Scientist: This site on ribosomal-protein-alanine N-acetyltransferase mixes aromatic rings with acidic and basic side chains, so a minibinder must cover greasy surface without burying unpaired charges.

The target is: MVKIEIRKAENSDLRDIANIWRRNIKTINTASDIARLYHYFKKYFLIAVIHKEKDRGKEEHGQGYDGYDVIGFVAGAVKDGHGHVSGIAVEREYRRKGIGSSLLRRLYEEFYNDGFERVTLEVRKSNKEAIRFYERQGFKPAFVIHGYYADGEDAIVYEKRFTFTDENPISHGKEGRVDGS

The starting binder is: MDEEELLKKIDELLEKIKGLSEEEKIEEIKKFAEEIGPDELRKFRDNNPEIGERLFELQKESGFIEYPF

Co-folded model of the target and the binder:
Amino acid sequence: MVKIEIRKAENSDLRDIANIWRRNIKTINTASDIARLYHYFKKYFLIAVIHKEKDRGKEEHGQGYDGYDVIGFVAGAVKDGHGHVSGIAVEREYRRKGIGSSLLRRLYEEFYNDGFERVTLEVRKSNKEAIRFYERQGFKPAFVIHGYYADGEDAIVYEKRFTFTDENPISHGKEGRVDGS
Amino acid sequence: MDEEELLKKIDELLEKIKGLSEEEKIEEIKKFAEEIGPDELRKFRDNNPEIGERLFELQKESGFIEYPF
């Protein structure tokens, strides 16, 4: 059985994060841009990893084969007194398994623990899959920025506010299990 | 435009956006980038660390995806 782990990113993960980002998100950001963001906001960078199973009868030949693959990430930041999701992606083969929601839940915990009460993000108006994902996560549209992306596409700005109570479900992890899409 | 002139314009923009709504900040920063030219701003960022830090301050106000430097 394959186990997926979600953990904070380390410097050694940045190349994998950049490759996943550029493969799954239409962007002009370079690997250098992503590393700069990590330098300032490293506690808000989380990855999903899959540990490779050893099978003595079936080995793939490859360079740099080590024991885990990075299959998803979330890159958080702080802006204007609130949290920000600067990038999130899960490799296509691993989608619809609750990994994206688990990455976001762990990021919300970091923002909540640092005293932030809300989080925003921007999404391409044409990216219906991402829009539905964010709406299922409780984000609501706030406004549109015309021509936000380098190619001239509009962005929809989405916002989610955290609920703070003694029974706050965000802090318990019962919701947003990796396999609970 | 030389580096000193650009630094002055960035500082003026940082002051101008104080107190603006998040949407208004984004619009002002977008206007600034369009006036200078995104490719030109990236050249300055890459070649001058002080300009790079000042542009990063603007980037923090506007978000970090697809903004022009």
């Amino acid at each position: 059985m394959v186990k997926i782990e979600i953990r904070k990113a380390e410097n050694s993960d940045l190349r994998d994060i950049a490759n996943i980002w550029r493969r799954n998100i239409k962007t002009i950001n370079t690997a250098s841009d992503i590393a700069r963001l990590y330098h300032y906001f490293k506690k808000y960078f989380l990855i999903a990893v899959i540990h490779k199973e050893k099978d003595r009868g079936k080995e793939e030949h490859g360079q740099g084969y080590d024991g885990y693959d990075v299959i998803g990430f979330v890159a958080g930041a702080v802006k204007d007194g609130h949290g920000h999701v600067s990038g999130i992606a899960v490799e296509r083969e691993y989608r619809r398994k609750g990994i994206g929601s688990s990455l976001l839940r762990r990021l919300y915990e970091e923002f909540y623990n640092d005293g932030f009460e809300r989080v925003t993000l921007e999404v391409r108006k044409s990216n219906k899959e991402a829009i539905r994902f964010y709406e299922r996560q409780g984000f609501k549209p706030a406004f549109v920025i015309h021509g936000y992306y380098a190619d001239g596409e509009d962005a929809i700005v989405y916002e989610k506010r955290f609920t703070f109570t003694d029974e706050n479900p965000i802090s318990h992890g019962k919701e947003g299990r990796v396999d609970g899409s | 435009m030389d580096e000193e002139e650009l630094l002055k314009k960035i500082d003026e923009l940082l002051e101008k956006i104080k107190g603006l709504s998040e949407e208004e900040k984004i619009e002002e920063i977008k206007k600034f980038a369009e006036e200078i030219g995104p490719d030109e701003l990236r050249k300055f960022r890459d070649n001058n660390p002080e300009i790079g830090e000042r542009l990063f301050e603007l980037q923090k106000e506007s978000g970090f995806i697809e903004y022009p430097f």

Colleague: Every structure and outcome here is computed, and none has been checked by experiment.

Scientist: How does R45Y+F56W affect binding?

Colleague: Predicted binding suffers, so the start remains the running best. Binder R45 forms a salt bridge with target D33, and F56 rests against target R36 and Y40. The variant cannot be placed reliably, leaving the cause unclear.

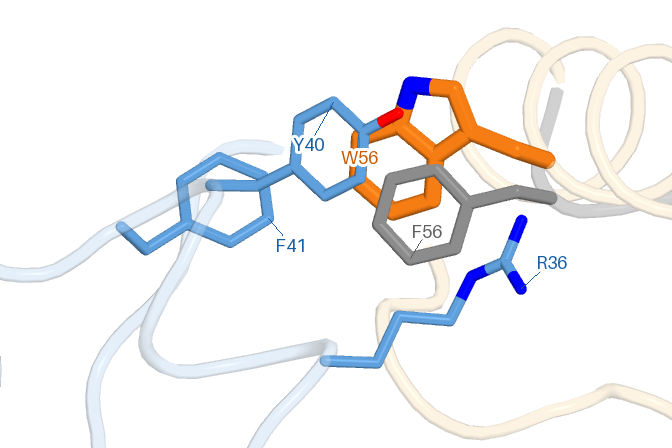
F56W overlaid on the earlier pose near target R36, Y40 and F41, with the old side chain gray, the new one orange and target residues blue. Each close-up shows one of several predicted models, with close polar atoms joined by dashes; the text follows the consensus of the predictions, so the two can differ.

Scientist: Does K30E+R45G+F64T strengthen the hold?

Colleague: No, modelled binding is far weaker, with no dependable pose. Binder K30 only grazes the target, but R45 pairs with target D33, and loop residue F64 lies against target L37. Threonine may be too small and polar there.

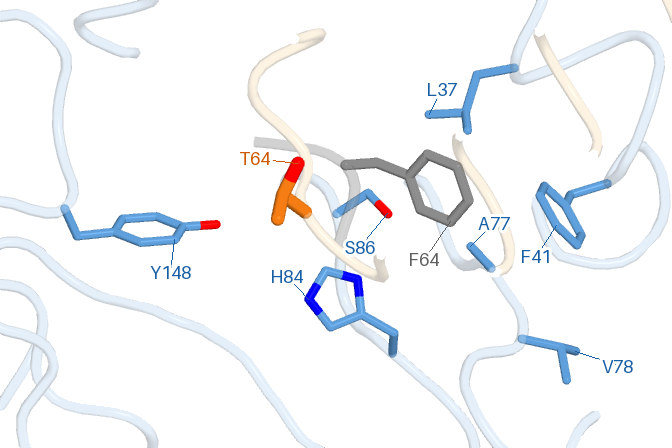
F64T beside target L37, F41 and A77.

Scientist: Is binding preserved in K30N+G52D+E61R+E66F?

Colleague: No, it is predicted to fall, and the pose is uncertain. Binder G52's backbone hydrogen-bonds to target R36, and E66 bonds to target T27, which a phenyl ring cannot do. Any relief from removing E61's charge near target D80 seems insufficient.

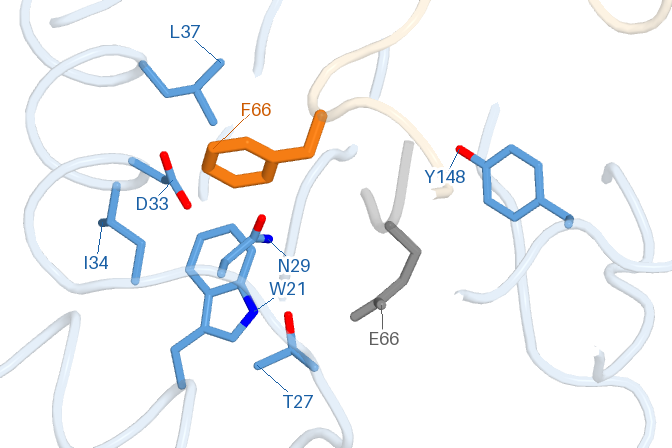
E66F overlaid on the earlier pose near target T27, N29 and Y148.

Scientist: Suppose I claim E23K+I65V beats the running best. Do you agree?

Colleague: I agree: it is predicted to bind far better and becomes the running best. In helix 2, K23 keeps the contact with target F143 and adds a hydrogen bond to target V144's backbone, a natural role for lysine. V65, like the isoleucine, only brushes the target. Binder E22 gains a salt bridge to target R118, although hydrogen bonds to target Y40 and T27 disappear. Neither substitution can take sole credit.

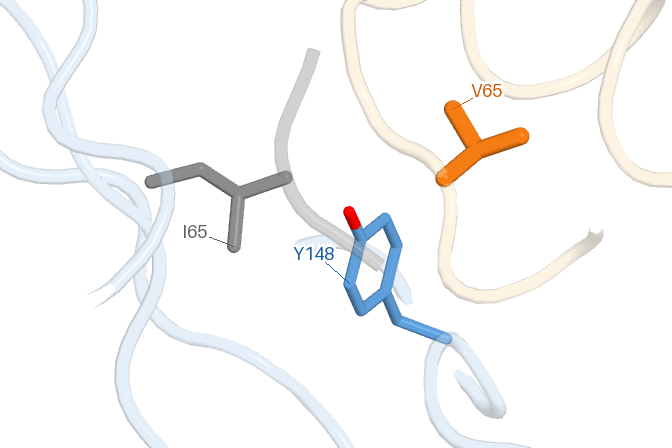
I65V near target Y148, with the old binder overlaid on the new pose.

Scientist: What is the effect of K25Y+R42A+R45Q+F69Q?

Colleague: Very unfavourable in the prediction, with no trustworthy placement. The design removes binder K25's salt bridge to target D80 and those from R42 and R45, in helix 3, to target D33. Leaving both acids without these partners plausibly hurts.

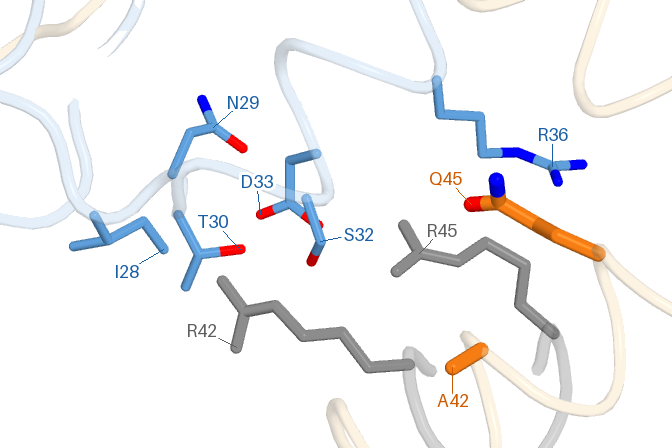
R45Q+R42A overlaid on the earlier pose near target I28, D33 and R36.

Scientist: Does R42K+G63M tighten binding?

Colleague: No, computed binding gets much weaker. K42 keeps the salt bridge to target D33 but loses arginine's packing there and its bond to target I28's backbone. M63 adds packing against target K79 and H84, yet the binder's loop may need glycine's flexibility.

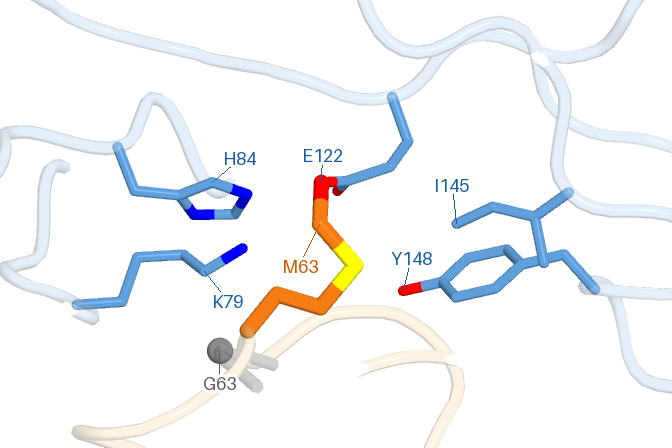
G63M beside target K79 and H84.

Scientist: Does binding survive K23M+I26E+R45N?

Colleague: It is predicted to drop sharply, without a settled pose. Binder I26 sits against target F143, I145 and Y148, where a carboxylate is probably costly to bury. Methionine also cannot make K23's side-chain bond to target V144.

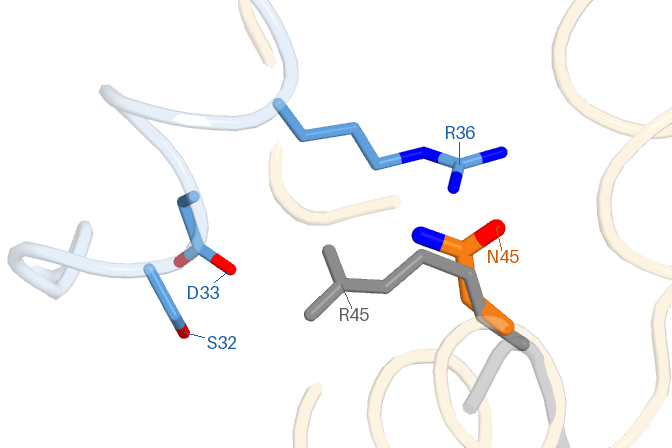
R45N overlaid on the earlier pose near target D33 and R36.

Scientist: Would you agree that R45Q+V65S+Y67P is a better binder than the running best?

Colleague: Yes, it is predicted to bind better, and it is carried forward. Where V65 merely skims target Y148, S65 hydrogen-bonds to target E122 and, through its backbone, to target T27 and N29. P67 keeps the contact with target I28 and adds target N29, perhaps steadying the loop. Q45 still leans on target R36 but gives up the salt bridge to target D33, so that bridge appears dispensable here.

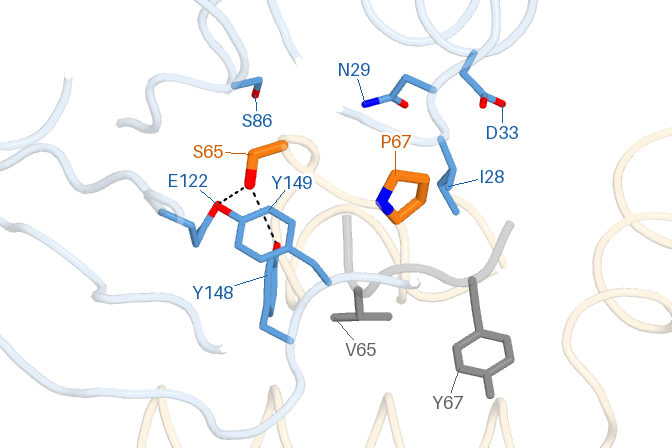
V65S+Y67P near target I28, N29 and E122, with the old binder overlaid on the new pose.

Scientist: How would you characterise I26Y+P38I+E61Y?

Colleague: Modelled binding suffers badly. Y26 retains target I145 and Y148 but loses F143. In helix 4, Y61 lies against target D80 without E61's hydrogen bonds to target K79 and D80. Binder position 38 makes no consistent contact either way.

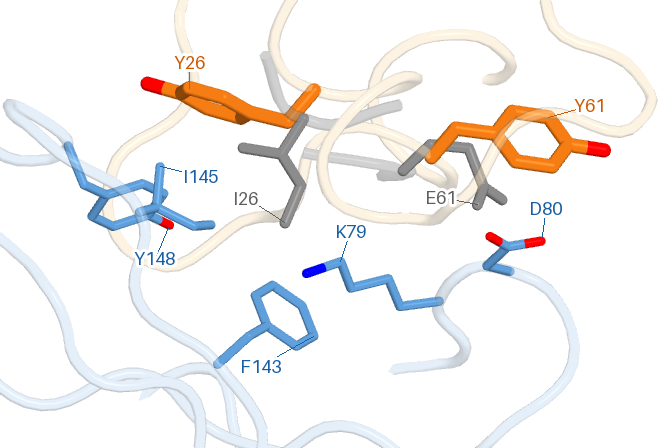
I26Y+E61Y with target D80, F143, I145 and Y148.

Scientist: Does E27D+E61V+S65G give a firmer grip?

Colleague: No, the expected grip is far weaker. G65 loses serine's bonds to target E122 and T27, and V61 loses contact with target D80. Binder position 27 stays peripheral, so the missing polar contacts are the likelier cause.

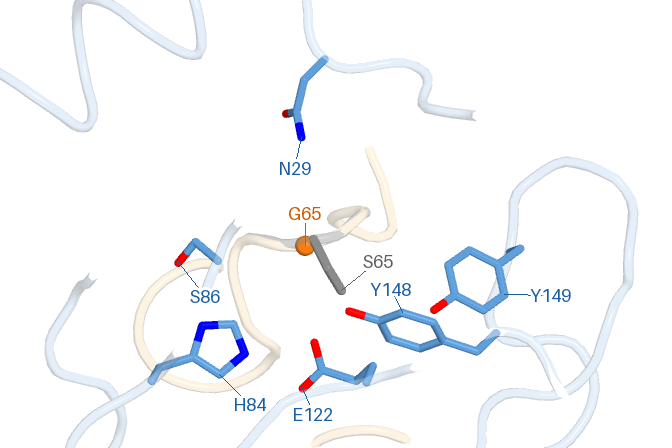
S65G near target N29 and E122.

Scientist: Is binding preserved with just I26Y+E61Y?

Colleague: No, it is predicted to be reduced. Y26 bonds to target Y148's backbone but again misses target F143, and Y61 again lacks glutamate's hydrogen bonds. The decline is milder without P38I, though that position has no lasting contact to explain why.

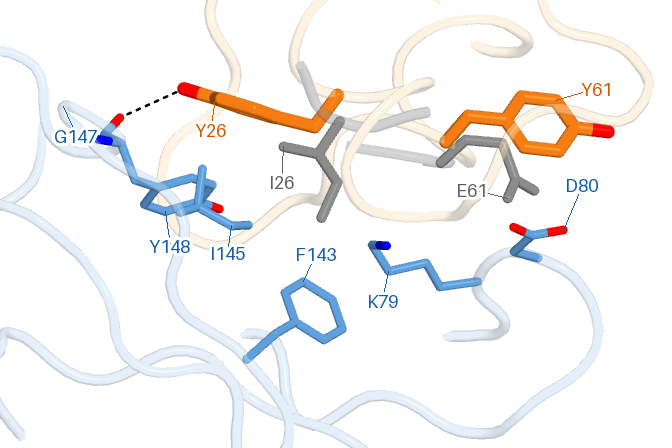
I26Y+E61Y with target K79, D80, F143 and Y148.

Scientist: My claim is that E22M+R42N+F56W+F64Y outdoes the running best.

Colleague: I disagree; it is computed to bind far worse, with no convincing pose. Binder E22 and R42 lose the charges that pair with target K79 and D33. The larger rings might also crowd the area around target F41, which binder F56 and F64 both touch.

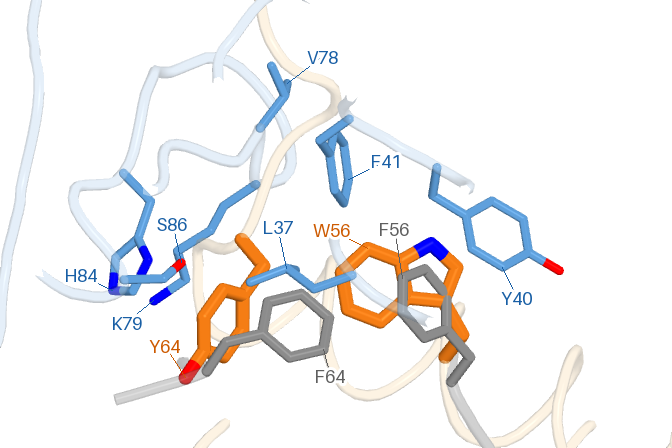
F64Y+F56W overlaid on the earlier pose near target L37, Y40 and F41.

Scientist: What does E22Y+K23I+R42H+E66A do to binding?

Colleague: Predicted binding suffers greatly, and the placement is unreliable. Binder E66 hydrogen-bonds to target T27 and the backbones of target I28 and A150, which alanine's side chain cannot do. The salt bridges from binder E22 and R42 are probably forfeited too.

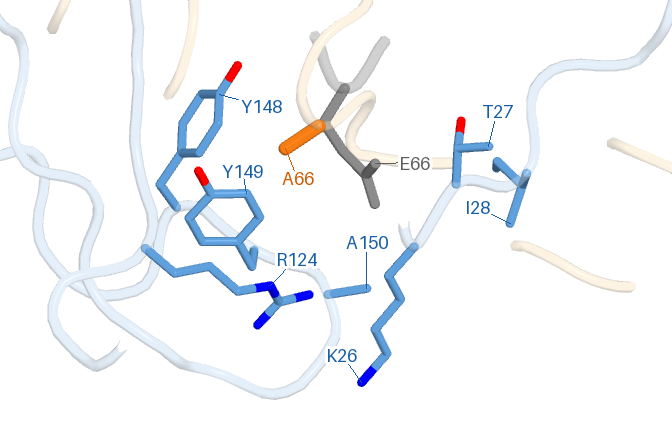
E66A among target T27, I28, Y148 and A150.

Scientist: Does K23E+R42K+E66K+P67R strengthen binding?

Colleague: No, it is modelled as much weaker. K66 stays against target Y148 and Y149 but drops the bonds to target T27, I28 and A150, while E23 loses target I145. Both K42 and R67 pair with target D33, apparently without making up the difference.

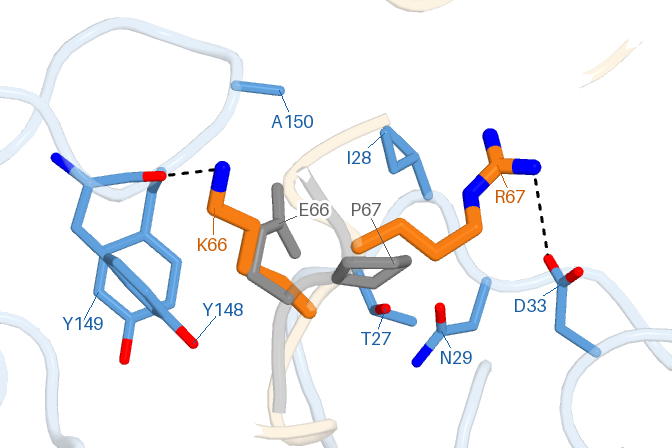
E66K+P67R near target T27, D33 and Y148.

Scientist: Is binding retained in E61K+S62W+E66M+F69G?

Colleague: No, a large loss is predicted, with no clear pose. Methionine cannot reproduce binder E66's polar network, and tryptophan may disturb the loop where S62's backbone bonds to target Y148. The individual effects cannot be separated.

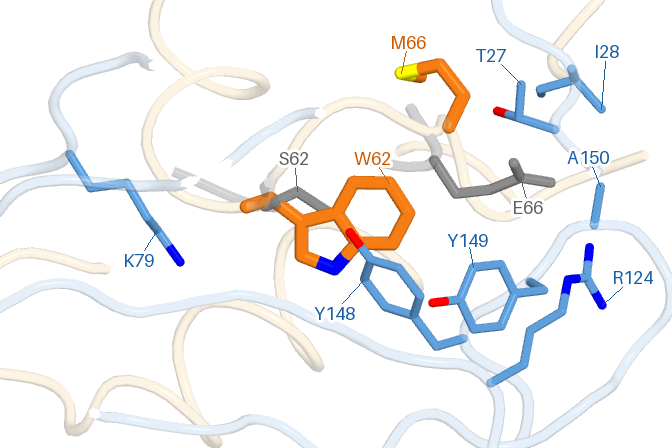
E66M+S62W overlaid on the earlier pose near target T27, K79 and Y148.

Scientist: Agree or disagree: E22W+F56L+G63F improves on the running best?

Colleague: Disagree; expected binding is far worse, and the new contacts are uncertain. The design removes binder E22's pairing with target K79 and shrinks F56, which covers target R36, Y40 and F41. It also adds bulk at G63, whose backbone bonds to target Y148.

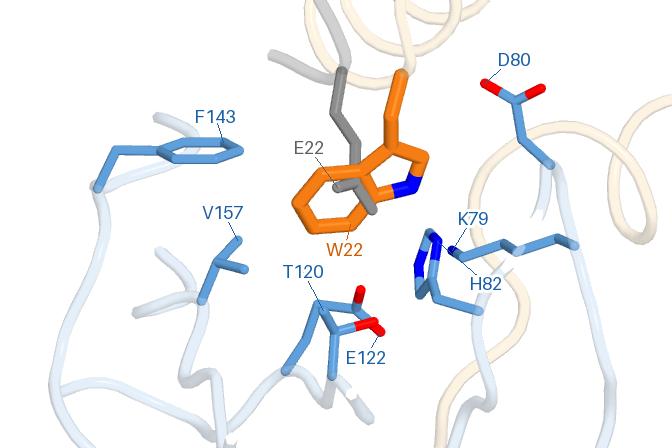
E22W near target K79, H82 and F143.

Scientist: How does G63D+S65L+P67L affect binding?

Colleague: Very unfavourably, by prediction, and no pose is credible. Leucine lacks the hydroxyl that binder S65 offers target E122. Replacing both glycine and proline could also reshape the loop running past target Y148, I28 and N29.

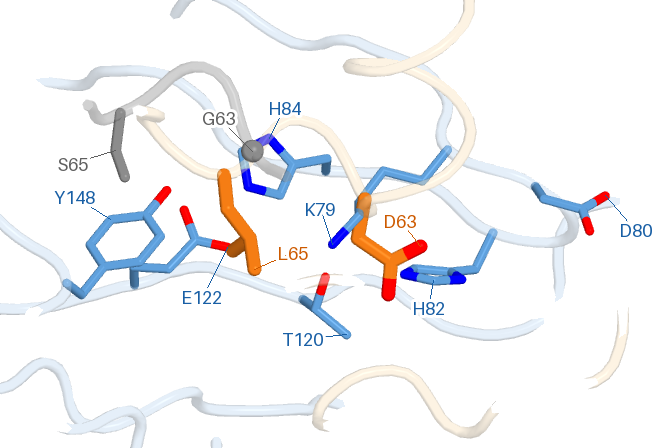
S65L+G63D overlaid on the earlier pose near target H84, E122 and Y148.

Scientist: Does I26Y+E34K+E61Y+P68F strengthen the hold?

Colleague: Yes, predicted binding strengthens, making this the running best. Y26 keeps isoleucine's contacts with target F143, I145 and Y148, reaches target V157 and hydrogen-bonds to target E122. Y61 simply rests on target D80. Since the tyrosines alone fare worse, E34K+P68F makes the difference, yet neither position steadily touches the target. The effect may be indirect; their contacts do not explain it.

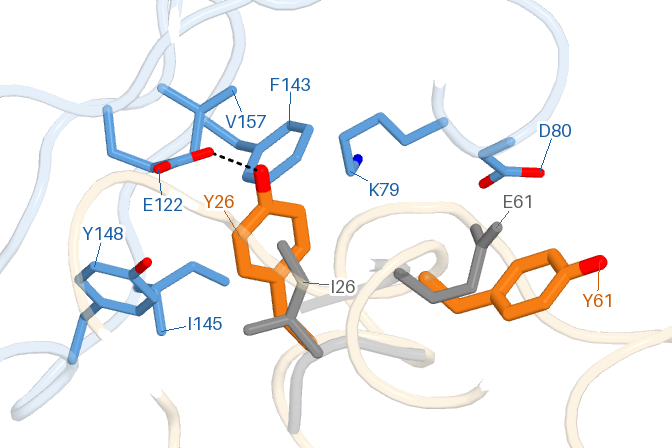
I26Y+E61Y with target D80, E122, F143 and V157.

Scientist: Which design is best overall?

Colleague: That one, with a confident modelled interface and far better predicted binding than the start. It carries E23K+I26Y+E34K+R45Q+E61Y+I65S+Y67P+P68F.

Its sequence is: MDEEELLKKIDELLEKIKGLSEKEKYEEIKKFAKEIGPDELRKFQDNNPEIGERLFELQKYSGFSEPFF

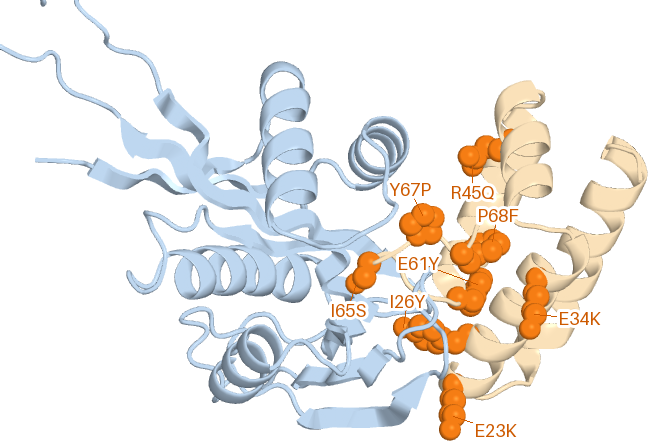
The final complex, with the target pale blue, the binder pale orange and side chains that differ from the start as orange spheres.

Scientist: So what does this target want from a binder?

Colleague: The predictions favour hydrophobic packing joined to a well-placed polar loop, though grouped substitutions make each position's role an inference. Binder F56 and F64 cover the patch around target L37 and F41. Position 26 covers target F143, I145 and Y148, with tyrosine preferred to isoleucine only in the design carrying E34K+P68F. In the loop, the favoured set is a flexible G63, a small hydroxyl at S65 for target E122, a carboxylate at E66 for target T27 and nearby backbone, and a rigid P67. Binder E22, K25 and R42 complement target R118, D80 and D33, respectively, while K23 lies along target F143.

The predictions disfavour designs that strip those charges, put an acid at 26, enlarge G63, exchange the phenylalanines at 56 and 64, or sacrifice the hydrogen bonds of S65 and E66.